# Antibody substitutions against a Flavobacteriales deaminase

The surface this antibody Fv covers on 2-iminobutanoate/2-iminopropanoate deaminase from Flavobacteriales is made of helices and neighbouring loops, where charged side chains lie beside aliphatic and aromatic ones. All structures and binding outcomes here come from computation, not experiment.

Target sequence: MKRKIINTKKSPAPIGPYNQAIYINNMLFISGQIALDPKSMKLNNKSIIDETHQVMINIKNILKESEMDFNNVVKASIFLSNMDLFKEVNNIYGSYFITGNEPARETIAVKTLPMNVNVEISIIASI

Starting antibody: VH: QVQLVQSGAEVKKPGASVKVSCKAFGYTFTSYLIHWVRQAPGQGLEWVGWINPRDGQTNYAQKFQGRVTMTRDTSISTAYMELSRLRSDDTAVYYCARQDNIEFALDIWGQGTMVTVSS VL: DIQMTQSPSSVSASVGDRVTIACRASESVGLLLNWYQQRPGKAPQLLIYAASNLASGVPSRFSGSGSGTDFTLTINSLQPEDFATYYCQQLNYKSSTFGGGTKLEIK

Folding the sequences together gives this model.
């Protein structure tokens, strides 16, 4: 099966050996997103709320490039720098989904995330 | 060609109910949320809530909980908003609007329905 | 429970002027901020979505900026058709709130 590389300037350019997303078999695999502003490539992390919103917007623009929206998301992996952030991150994350149509999900706290960010979210979506 | 067409103006007495309709044309009705927004004379826009035409799920602004009911009829591509126990301060133009789910914006608006509540 | 505060509530300006309208959210809405134009006696129309993107058919003299809590709509070189009321809006699946509006009037 032939995979397609997804790339948009409306989300952060890759800063390492990965693509923003890969489309194959009617599924979209989105690399873990952090709160980089796609224009400046600087972190938008003044607050955990701002940070989470920027992550979700970066995901939205990658979904849009594949003609998808958050209702196509089937799996989300949320990586936190500290589980004490869960309540606030969860509240913002949840505002991007219709109640009852949320994806499958895991949320874990890790020792360190890229660029010492507080939130990274990885997505699988499907038509 | 894409448009929302609403029912005509209504005059009601305090304590009555009103039901406004919003018919969709030129797009797949069940694929987009329909919002209801009202505007009292000389005032700003106030969000009432939304309905998902696919399954009838609703979400209402707290102010209208218990007085508003949103429904739809997918066979005629029409959404409805019913407001009960009307008061004079419910006098307003009531708009329906379609949500673009990708951009989280209200991209198509109905023409509005004037509801006047007076004794 | 996000509150949206618009300023000014009204402004008088002349054709050719530059006008700036501010919108402030009580908590961060990220980039989920829209602007609508409402001409007298008409329904609102989408002007700007996601803080800075022009809706289809909107002239380039309109621009939006900001993120988080502070947002700005700018109109460069006002035209006669721009005299209207402008509303900001936050919108997600759980709630929506409009600003109080800014009425732009001919001086």
């Amino acid at each position: 099966m032939k995979r397609k590389i997804i790339n948009t300037k409306k989300s952060p350019a890759p800063i390492g050996p990965y693509n923003q997303a890969i489309y194959i078999n009617n599924m979209l695999f989105i690399s873990g997103q952090i709160a980089l502003d796609p224009k400046s490539m600087k972190l938008n992390n003044k607050s955990i709320i701002d940070e989470t919103h920027q992550v979700m917007i970066n995901i939205k623009n990658i979904l849009k490039e594949s003609e998808m929206d958050f209702n196509n998301v089937v799996k989300a992996s949320i990586f936190l720098s500290n589980m004490d952030l869960f309540k606030e991150v969860n509240n913002i994350y949840g505002s991007y989904f219709i109640t009852g149509n949320e994806p499958a999900r895991e949320t874990i706290a890790v020792k360190t995330l890229p660029m010492n960010v507080n939130v990274e979210i990885s997505i699988i979506a499907s038509i | 060609q894409v448009q929302l067409v609403q029912s005509g103006a209504e005059v009601k007495k305090p304590g009555a109910s009103v039901k406004v309709s919003c018919k969709a044309f030129g797009y797949t009705f069940t694929s987009y949320l329909i919002h209801w927004v009202r505007q009292a004379p000389g005032q700003g826009l106030e969000w009432v809530g939304w309905i998902n035409p696919r399954d009838g799920q609703t979400n209402y602004a707290q102010k209208f909980q218990g007085r508003v009911t949103m429904t739809r009829d997918t066979s005629i591509s029409t959404a409805y908003m019913e407001l009960s126990r009307l008061r004079s301060d419910d006098t307003a133009v009531y708009y329906c609007a379609r949500q673009d789910n990708i951009e989280f914006a209200l991209d198509i608006w109905g023409q509005g329905t004037m509801v006047t509540v007076s004794s | 429970d996000i509150q949206m505060t618009q300023s000014p509530s009204s402004v008088s300006a002349s054709v050719g002027d530059r006008v700036t309208i501010a919108c402030r959210a009580s908590e961060s809405v990220g980039l989920l901020l829209n602007w609508y134009q409402q001409r007298p006696g008409k329904a609102p129309q989408l002007l700007i979505y996601a803080a800075s993107n022009l809706a289809s058919g909107v002239p380039s003299r309109f621009s939006g900026s900001g993120s988080g809590t502070d947002f700005t709509l700018t109109i460069n070189s006002l035209q006669p058709e721009d005299f209207a009321t402008y509303y900001c809006q936050q919108l997600n699946y759980k709630s929506s709130t409009f600003g109080g509006g800014t009425k732009l009037e001919i001086k």

HC and LC mark residues of the antibody's heavy and light chains, numbered sequentially along each chain rather than by an antibody scheme. Each design is made from the incumbent, the best design so far, and compared with it.

## HC F104→I and LC Y49→F

What follows when HC F104→I is paired with LC Y49→F?

The pair is predicted to impair binding severely. In the incumbent, HC F104 in CDR-H3 rests against target K60, F70 and Y96, while the framework residue LC Y49 only grazes target K64. The variant cannot be placed reliably on the target. Isoleucine may be a poor substitute for a flat ring among aromatic neighbours, though the two substitutions are not tested separately.

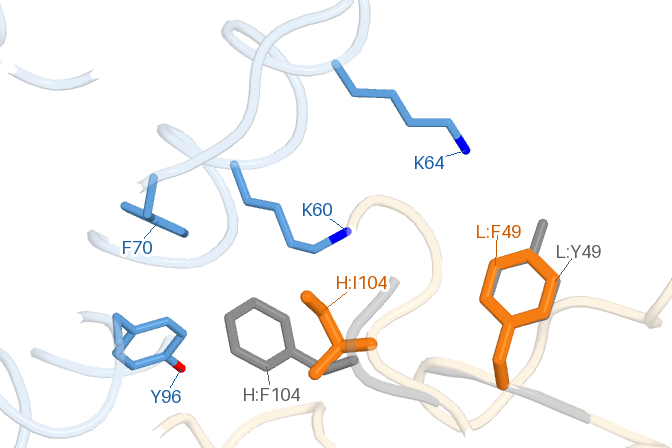
HC F104→I and LC Y49→F are laid onto the earlier pose near target K60, K64, F70 and Y96, with old side chains gray, new ones orange and target residues blue. Dashes in these pictures mark polar contacts in a single prediction; the description keeps to bonds found in a majority of the models.

## HC Q99→N

Does shortening a CDR-H3 side chain with HC Q99→N matter?

It is expected to help, and this design becomes the incumbent. Neither glutamine nor asparagine keeps a steady contact with the target, so the contacts do not explain the gain. Holding the amide closer to the backbone might influence the shape of the loop.

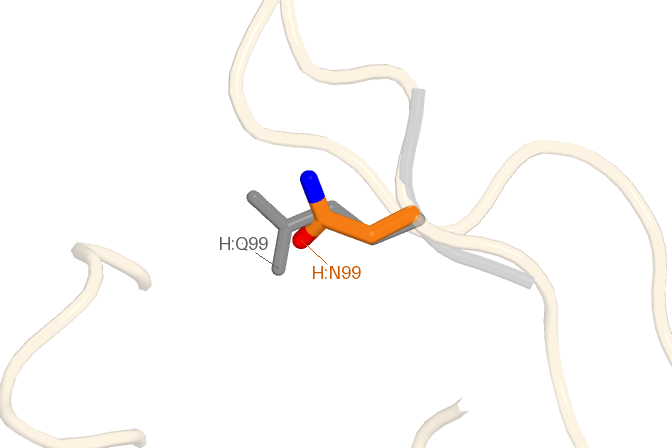
HC Q99→N is shown with no target residue near enough to draw.

## HC I102→Q

How does the design fare with HC I102→Q in CDR-H3?

It is far less likely to bind, by the model, and is set aside. HC I102 lies against target K64, whose long hydrocarbon stem can accommodate a nonpolar partner. With glutamine, no dependable binding arrangement emerges. In this sequence background, the loop may rely on the isoleucine's packing.

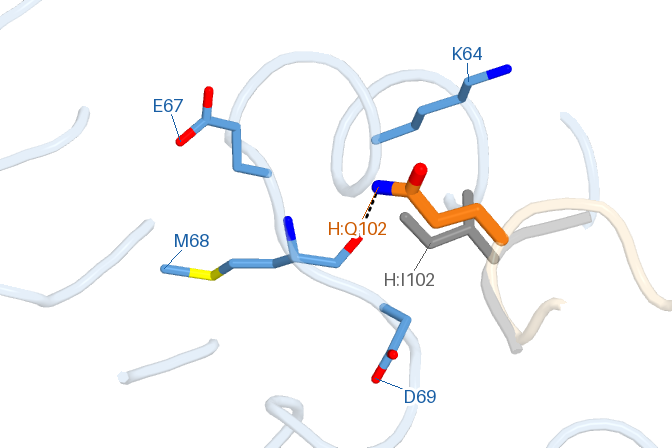
HC I102→Q is shown with target K64, E67, M68 and D69.

## HC Q57→R and LC Y93→L

What is the effect of combining HC Q57→R with LC Y93→L?

The combination is predicted to be strongly deleterious, so the incumbent stays. HC Q57 in CDR-H2 hydrogen-bonds to the backbone of target T99. LC Y93 in CDR-L3 forms a backbone-to-backbone hydrogen bond with target S95 and lies against target Y96, F97 and I98.

The variant's position on the target is uncertain. Arginine is longer than glutamine and charged, and branched leucine has less reach than tyrosine. Either could disturb the fit along this stretch.

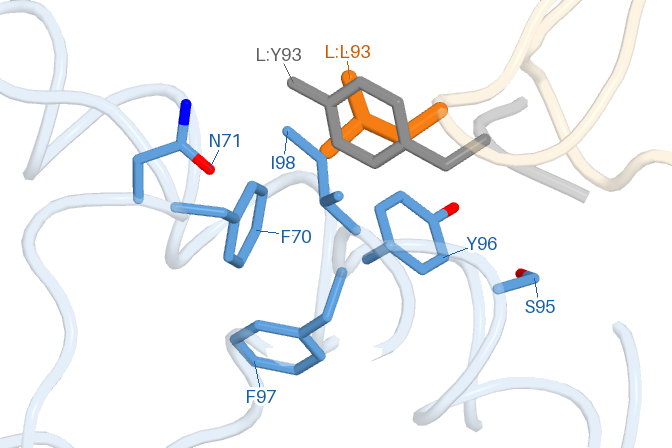
LC Y93→L is shown with target F70, N71, S95, Y96, F97 and I98.

## LC L32→I

LC L32→I exchanges one isomer for another in CDR-L1, but with what result?

The substitution is expected to hurt greatly and is not kept. LC L32 packs against target Y96, whereas the isoleucine variant has no convincing modelled placement. Size and hydrophobicity hardly change, which points to shape: branching next to the backbone may spoil the packing or alter the loop.

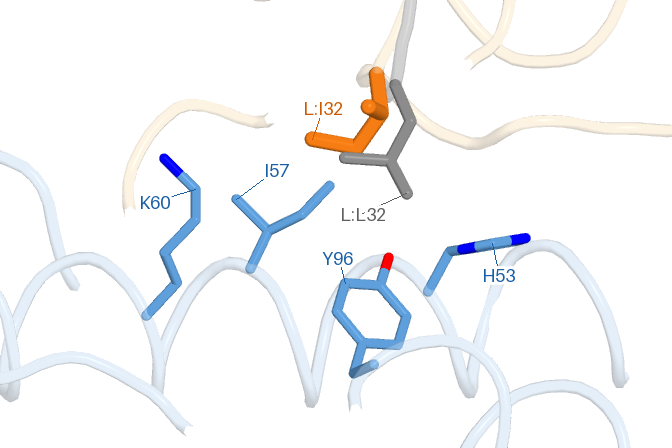
LC L32→I is shown with target H53, I57, K60 and Y96.

## LC L31→I and LC Y93→L

Where does LC L31→I with LC Y93→L leave the design?

By the model, it is much less likely to bind, and the incumbent stands. LC L31 in CDR-L1 ordinarily meets target I57, and LC Y93 covers target Y96 through I98. The new contacts cannot be assigned with confidence. Both designs containing LC Y93→L fare badly, which casts suspicion on that leucine without isolating its effect.

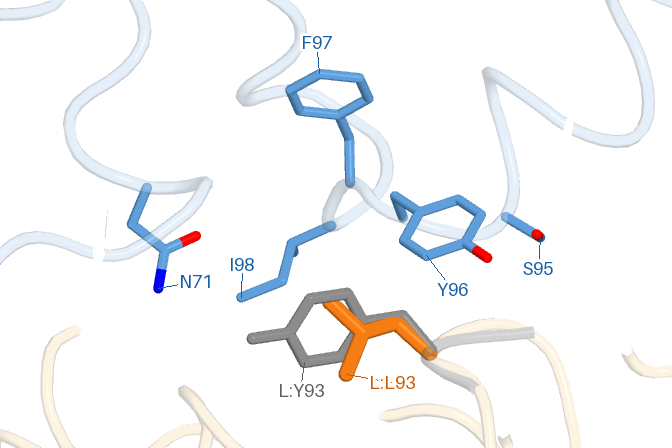
LC Y93→L is shown with target N71, S95, Y96, F97 and I98.

## HC I102→E

What happens when HC I102→E adds a negative charge to CDR-H3?

This is predicted to impair binding sharply, so isoleucine stays. Its packing against target K64 gives way to glancing contact between the glutamate and target K60, K64 and D69. No salt bridge forms despite the nearby lysines. Target E67 and D69 may make this spot unwelcoming to another carboxylate, and HC E103 already pairs with both lysines in the starting design.

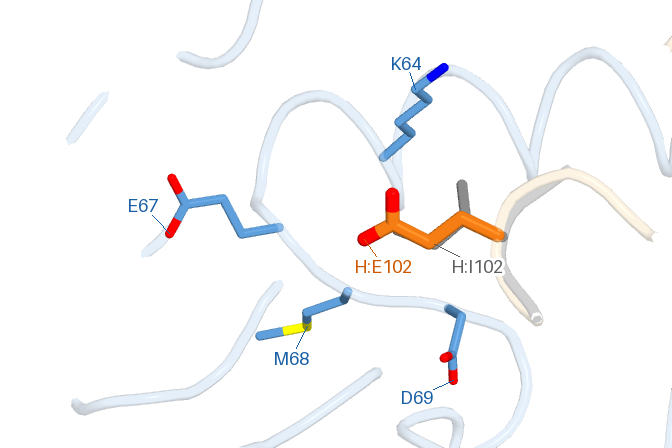
HC I102→E is shown with target K64, E67, M68 and D69.

## HC A105→S and LC N53→D

How does a design carrying HC A105→S and LC N53→D compare?

It is far more likely to bind, by the model, and both substitutions join HC Q99→N in the incumbent. LC N53 in CDR-L2 has no lasting target contact, but LC D53 forms a salt bridge with target K10. HC position 105 in CDR-H3 makes no steady contact as alanine or serine. Elsewhere, LC S28 stops packing against target I49.

The new charge pair is the likeliest explanation, although an indirect contribution from HC S105 cannot be excluded.

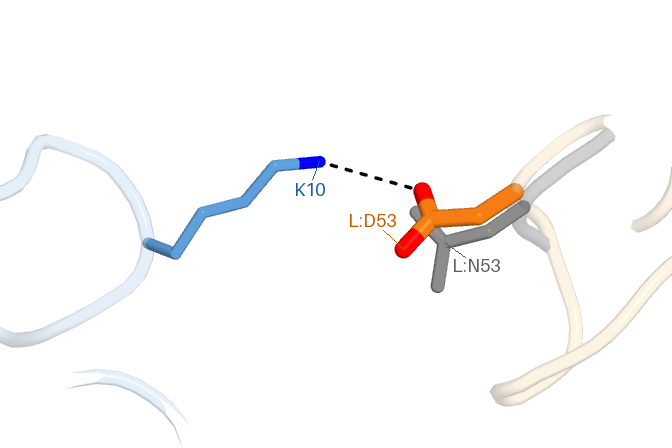
LC N53→D is shown with target K10.

## HC I102→E and LC L32→M

What does HC I102→E do in this background, alongside LC L32→M?

Together they are expected to hurt, and neither is carried forward. HC E102 gives up the isoleucine's packing against target K64 and merely brushes target K60, K64, E67, M68 and D69. LC L32 touches target I57 and Y96 in the incumbent, while methionine keeps only the Y96 contact. Looser packing at either site could account for the decline.

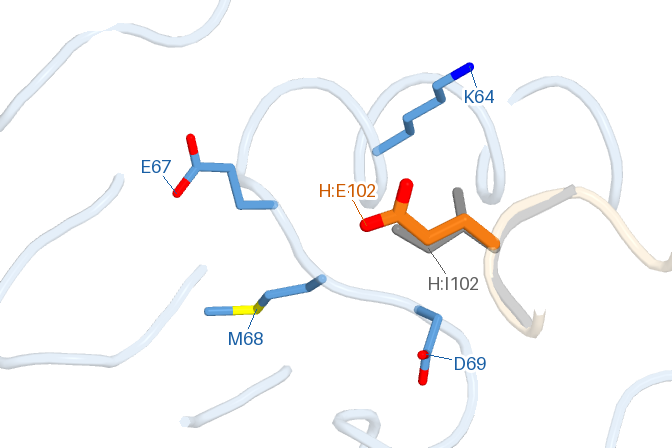
HC I102→E is shown beside target K64, E67, M68 and D69.

## HC F104→A and LC L31→I

Which way do HC F104→A and LC L31→I move the prediction?

They are predicted to be highly deleterious, leaving the incumbent in place. Alanine removes the ring that meets target K60, F70 and Y96, and isoleucine reshapes the side chain facing target I57. No reliable complex emerges. Loss of the ring is a plausible cause, consistent with the design containing HC F104→I, but LC L31→I also appears in an earlier design that fares badly.

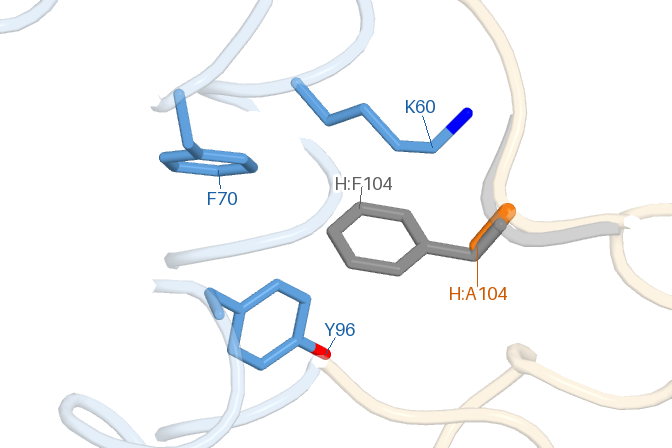
HC F104→A is laid onto the earlier pose near target K60, F70 and Y96.

## HC Q57→F and HC N101→Y

What comes of replacing amides with rings through HC Q57→F and HC N101→Y?

The change is expected to hurt a great deal and is dropped. In the incumbent, HC Q57 hydrogen-bonds to the backbone of target T99, and HC N101 in CDR-H3 sits against target D69. The variant finds no well-defined position. Phenylalanine cannot make glutamine's side-chain hydrogen bond, and tyrosine may crowd the target loop, so either could be responsible.

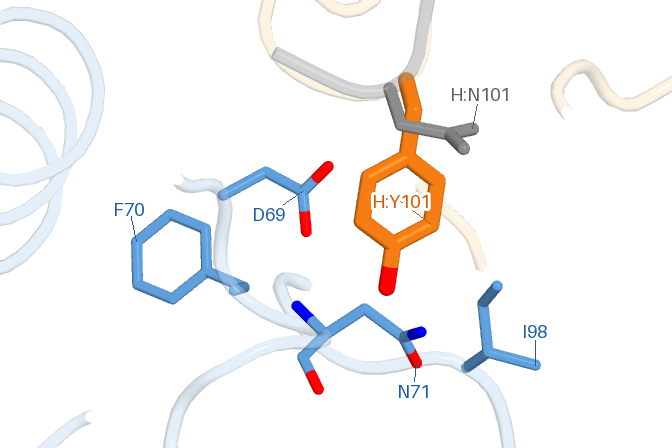
HC N101→Y is shown with target D69, F70, N71 and I98.

## HC I102→Q and LC L91→N

How does HC I102→Q fare when accompanied by LC L91→N?

The pair is predicted to improve binding and enters the incumbent. HC Q102 preserves the packing against target K64 and adds a hydrogen bond to the backbone of target M68. LC position 91 in CDR-L3 has no persistent target contact before or after.

Glutamine offers a hydrogen-bond donor without glutamate's charge, which may suit this loop. Yet HC I102→Q alone is predicted to be very harmful in the earlier background. The difference could come from LC N91, from the intervening HC S105 and LC D53, or from their combination.

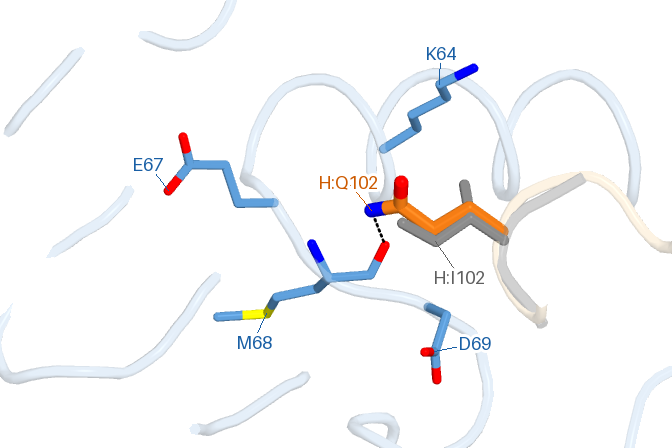
HC I102→Q is shown beside target K64, E67, M68 and D69.

## HC L33→V and LC Y93→F

What results from trimming side chains with HC L33→V and LC Y93→F?

The pair is predicted to be roughly neutral, and the incumbent is retained. LC F93 lacks the tyrosine's hydrogen bond to target N71 but keeps the backbone bond with target S95 and the packing along Y96, F97 and I98. In CDR-H1, HC V33 settles against target I98, which leucine only skims, while HC N101 loses its packing against target D69. These changes may offset one another, or each may matter little.

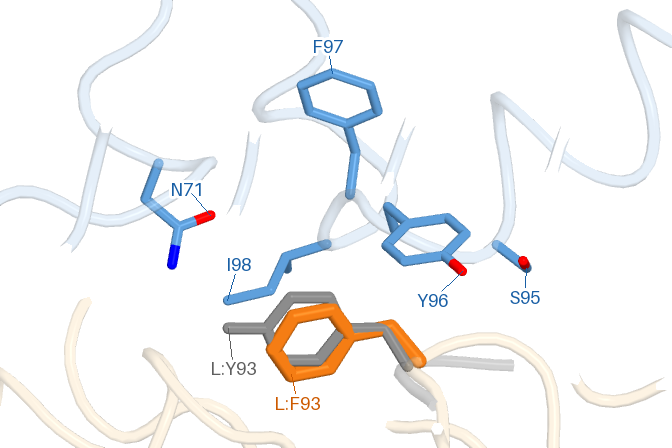
LC Y93→F is shown with target N71, S95, Y96, F97 and I98.

## LC Y93→M

How does exchanging a ring for a flexible chain with LC Y93→M affect the design?

It is about as likely to bind as before, by the model, so the incumbent stays. Methionine loses the hydrogen bond to target N71 but maintains the backbone bond with target S95 and the packing along Y96, F97 and I98. Elsewhere, HC L33 gains packing against target I98, and LC K94 gains a hydrogen bond to the backbone of target F97. An aromatic ring therefore seems dispensable here, provided the side chain can cover the same surface.

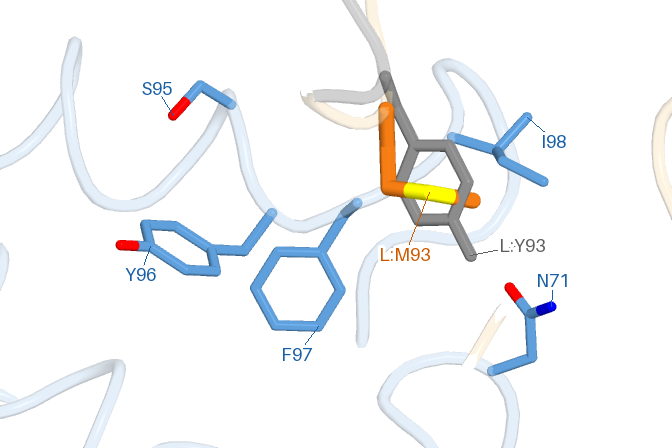
LC Y93→M is shown with target N71, S95, Y96, F97 and I98.

## HC Q99→N, I102→Q and A105→S with LC N53→D and L91→N

The best design overall carries these five substitutions and is, by the model, far more likely to bind than the start. Its interface is predicted with confidence.

Its sequence: VH: QVQLVQSGAEVKKPGASVKVSCKAFGYTFTSYLIHWVRQAPGQGLEWVGWINPRDGQTNYAQKFQGRVTMTRDTSISTAYMELSRLRSDDTAVYYCARNDNQEFSLDIWGQGTMVTVSS VL: DIQMTQSPSSVSASVGDRVTIACRASESVGLLLNWYQQRPGKAPQLLIYAASDLASGVPSRFSGSGSGTDFTLTINSLQPEDFATYYCQQNNYKSSTFGGGTKLEIK

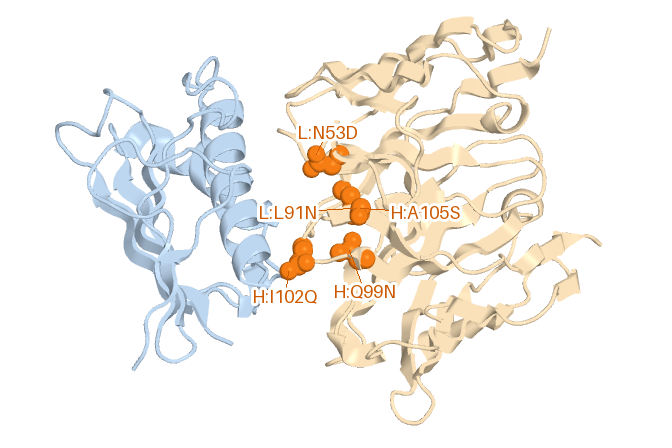
The whole final complex is shown with the target pale blue, the binder pale orange and side chains that differ from the start as orange spheres.

## What this target wants from a binder

The predictions favor a closely fitted nonpolar centre: a ring at HC 104 against target K60, F70 and Y96, with leucines at LC 31 and LC 32 covering target I57 and Y96. LC 93 needs to pair its backbone with target S95 and spread along Y96 through I98, as tyrosine, phenylalanine and methionine all do.

Around that centre, they favor acidic side chains that reach lysines, with HC E103 meeting target K60 and K64 and LC D53 meeting target K10. Neutral amides suit the target's loop backbone, with HC Q57 at target T99 and, in the final background, HC Q102 at target M68. Asparagine is preferred at HC 99 despite making no steady contact.

The predictions argue most directly against glutamate at HC 102 and isoleucine at LC 32. Paired substitutions also suggest caution with smaller aliphatic residues at HC 104, isoleucine at LC 31, leucine at LC 93 and bulky replacements at HC 57 or HC 101. As glutamine at HC 102 shows, a predicted outcome in one sequence background need not carry over to another.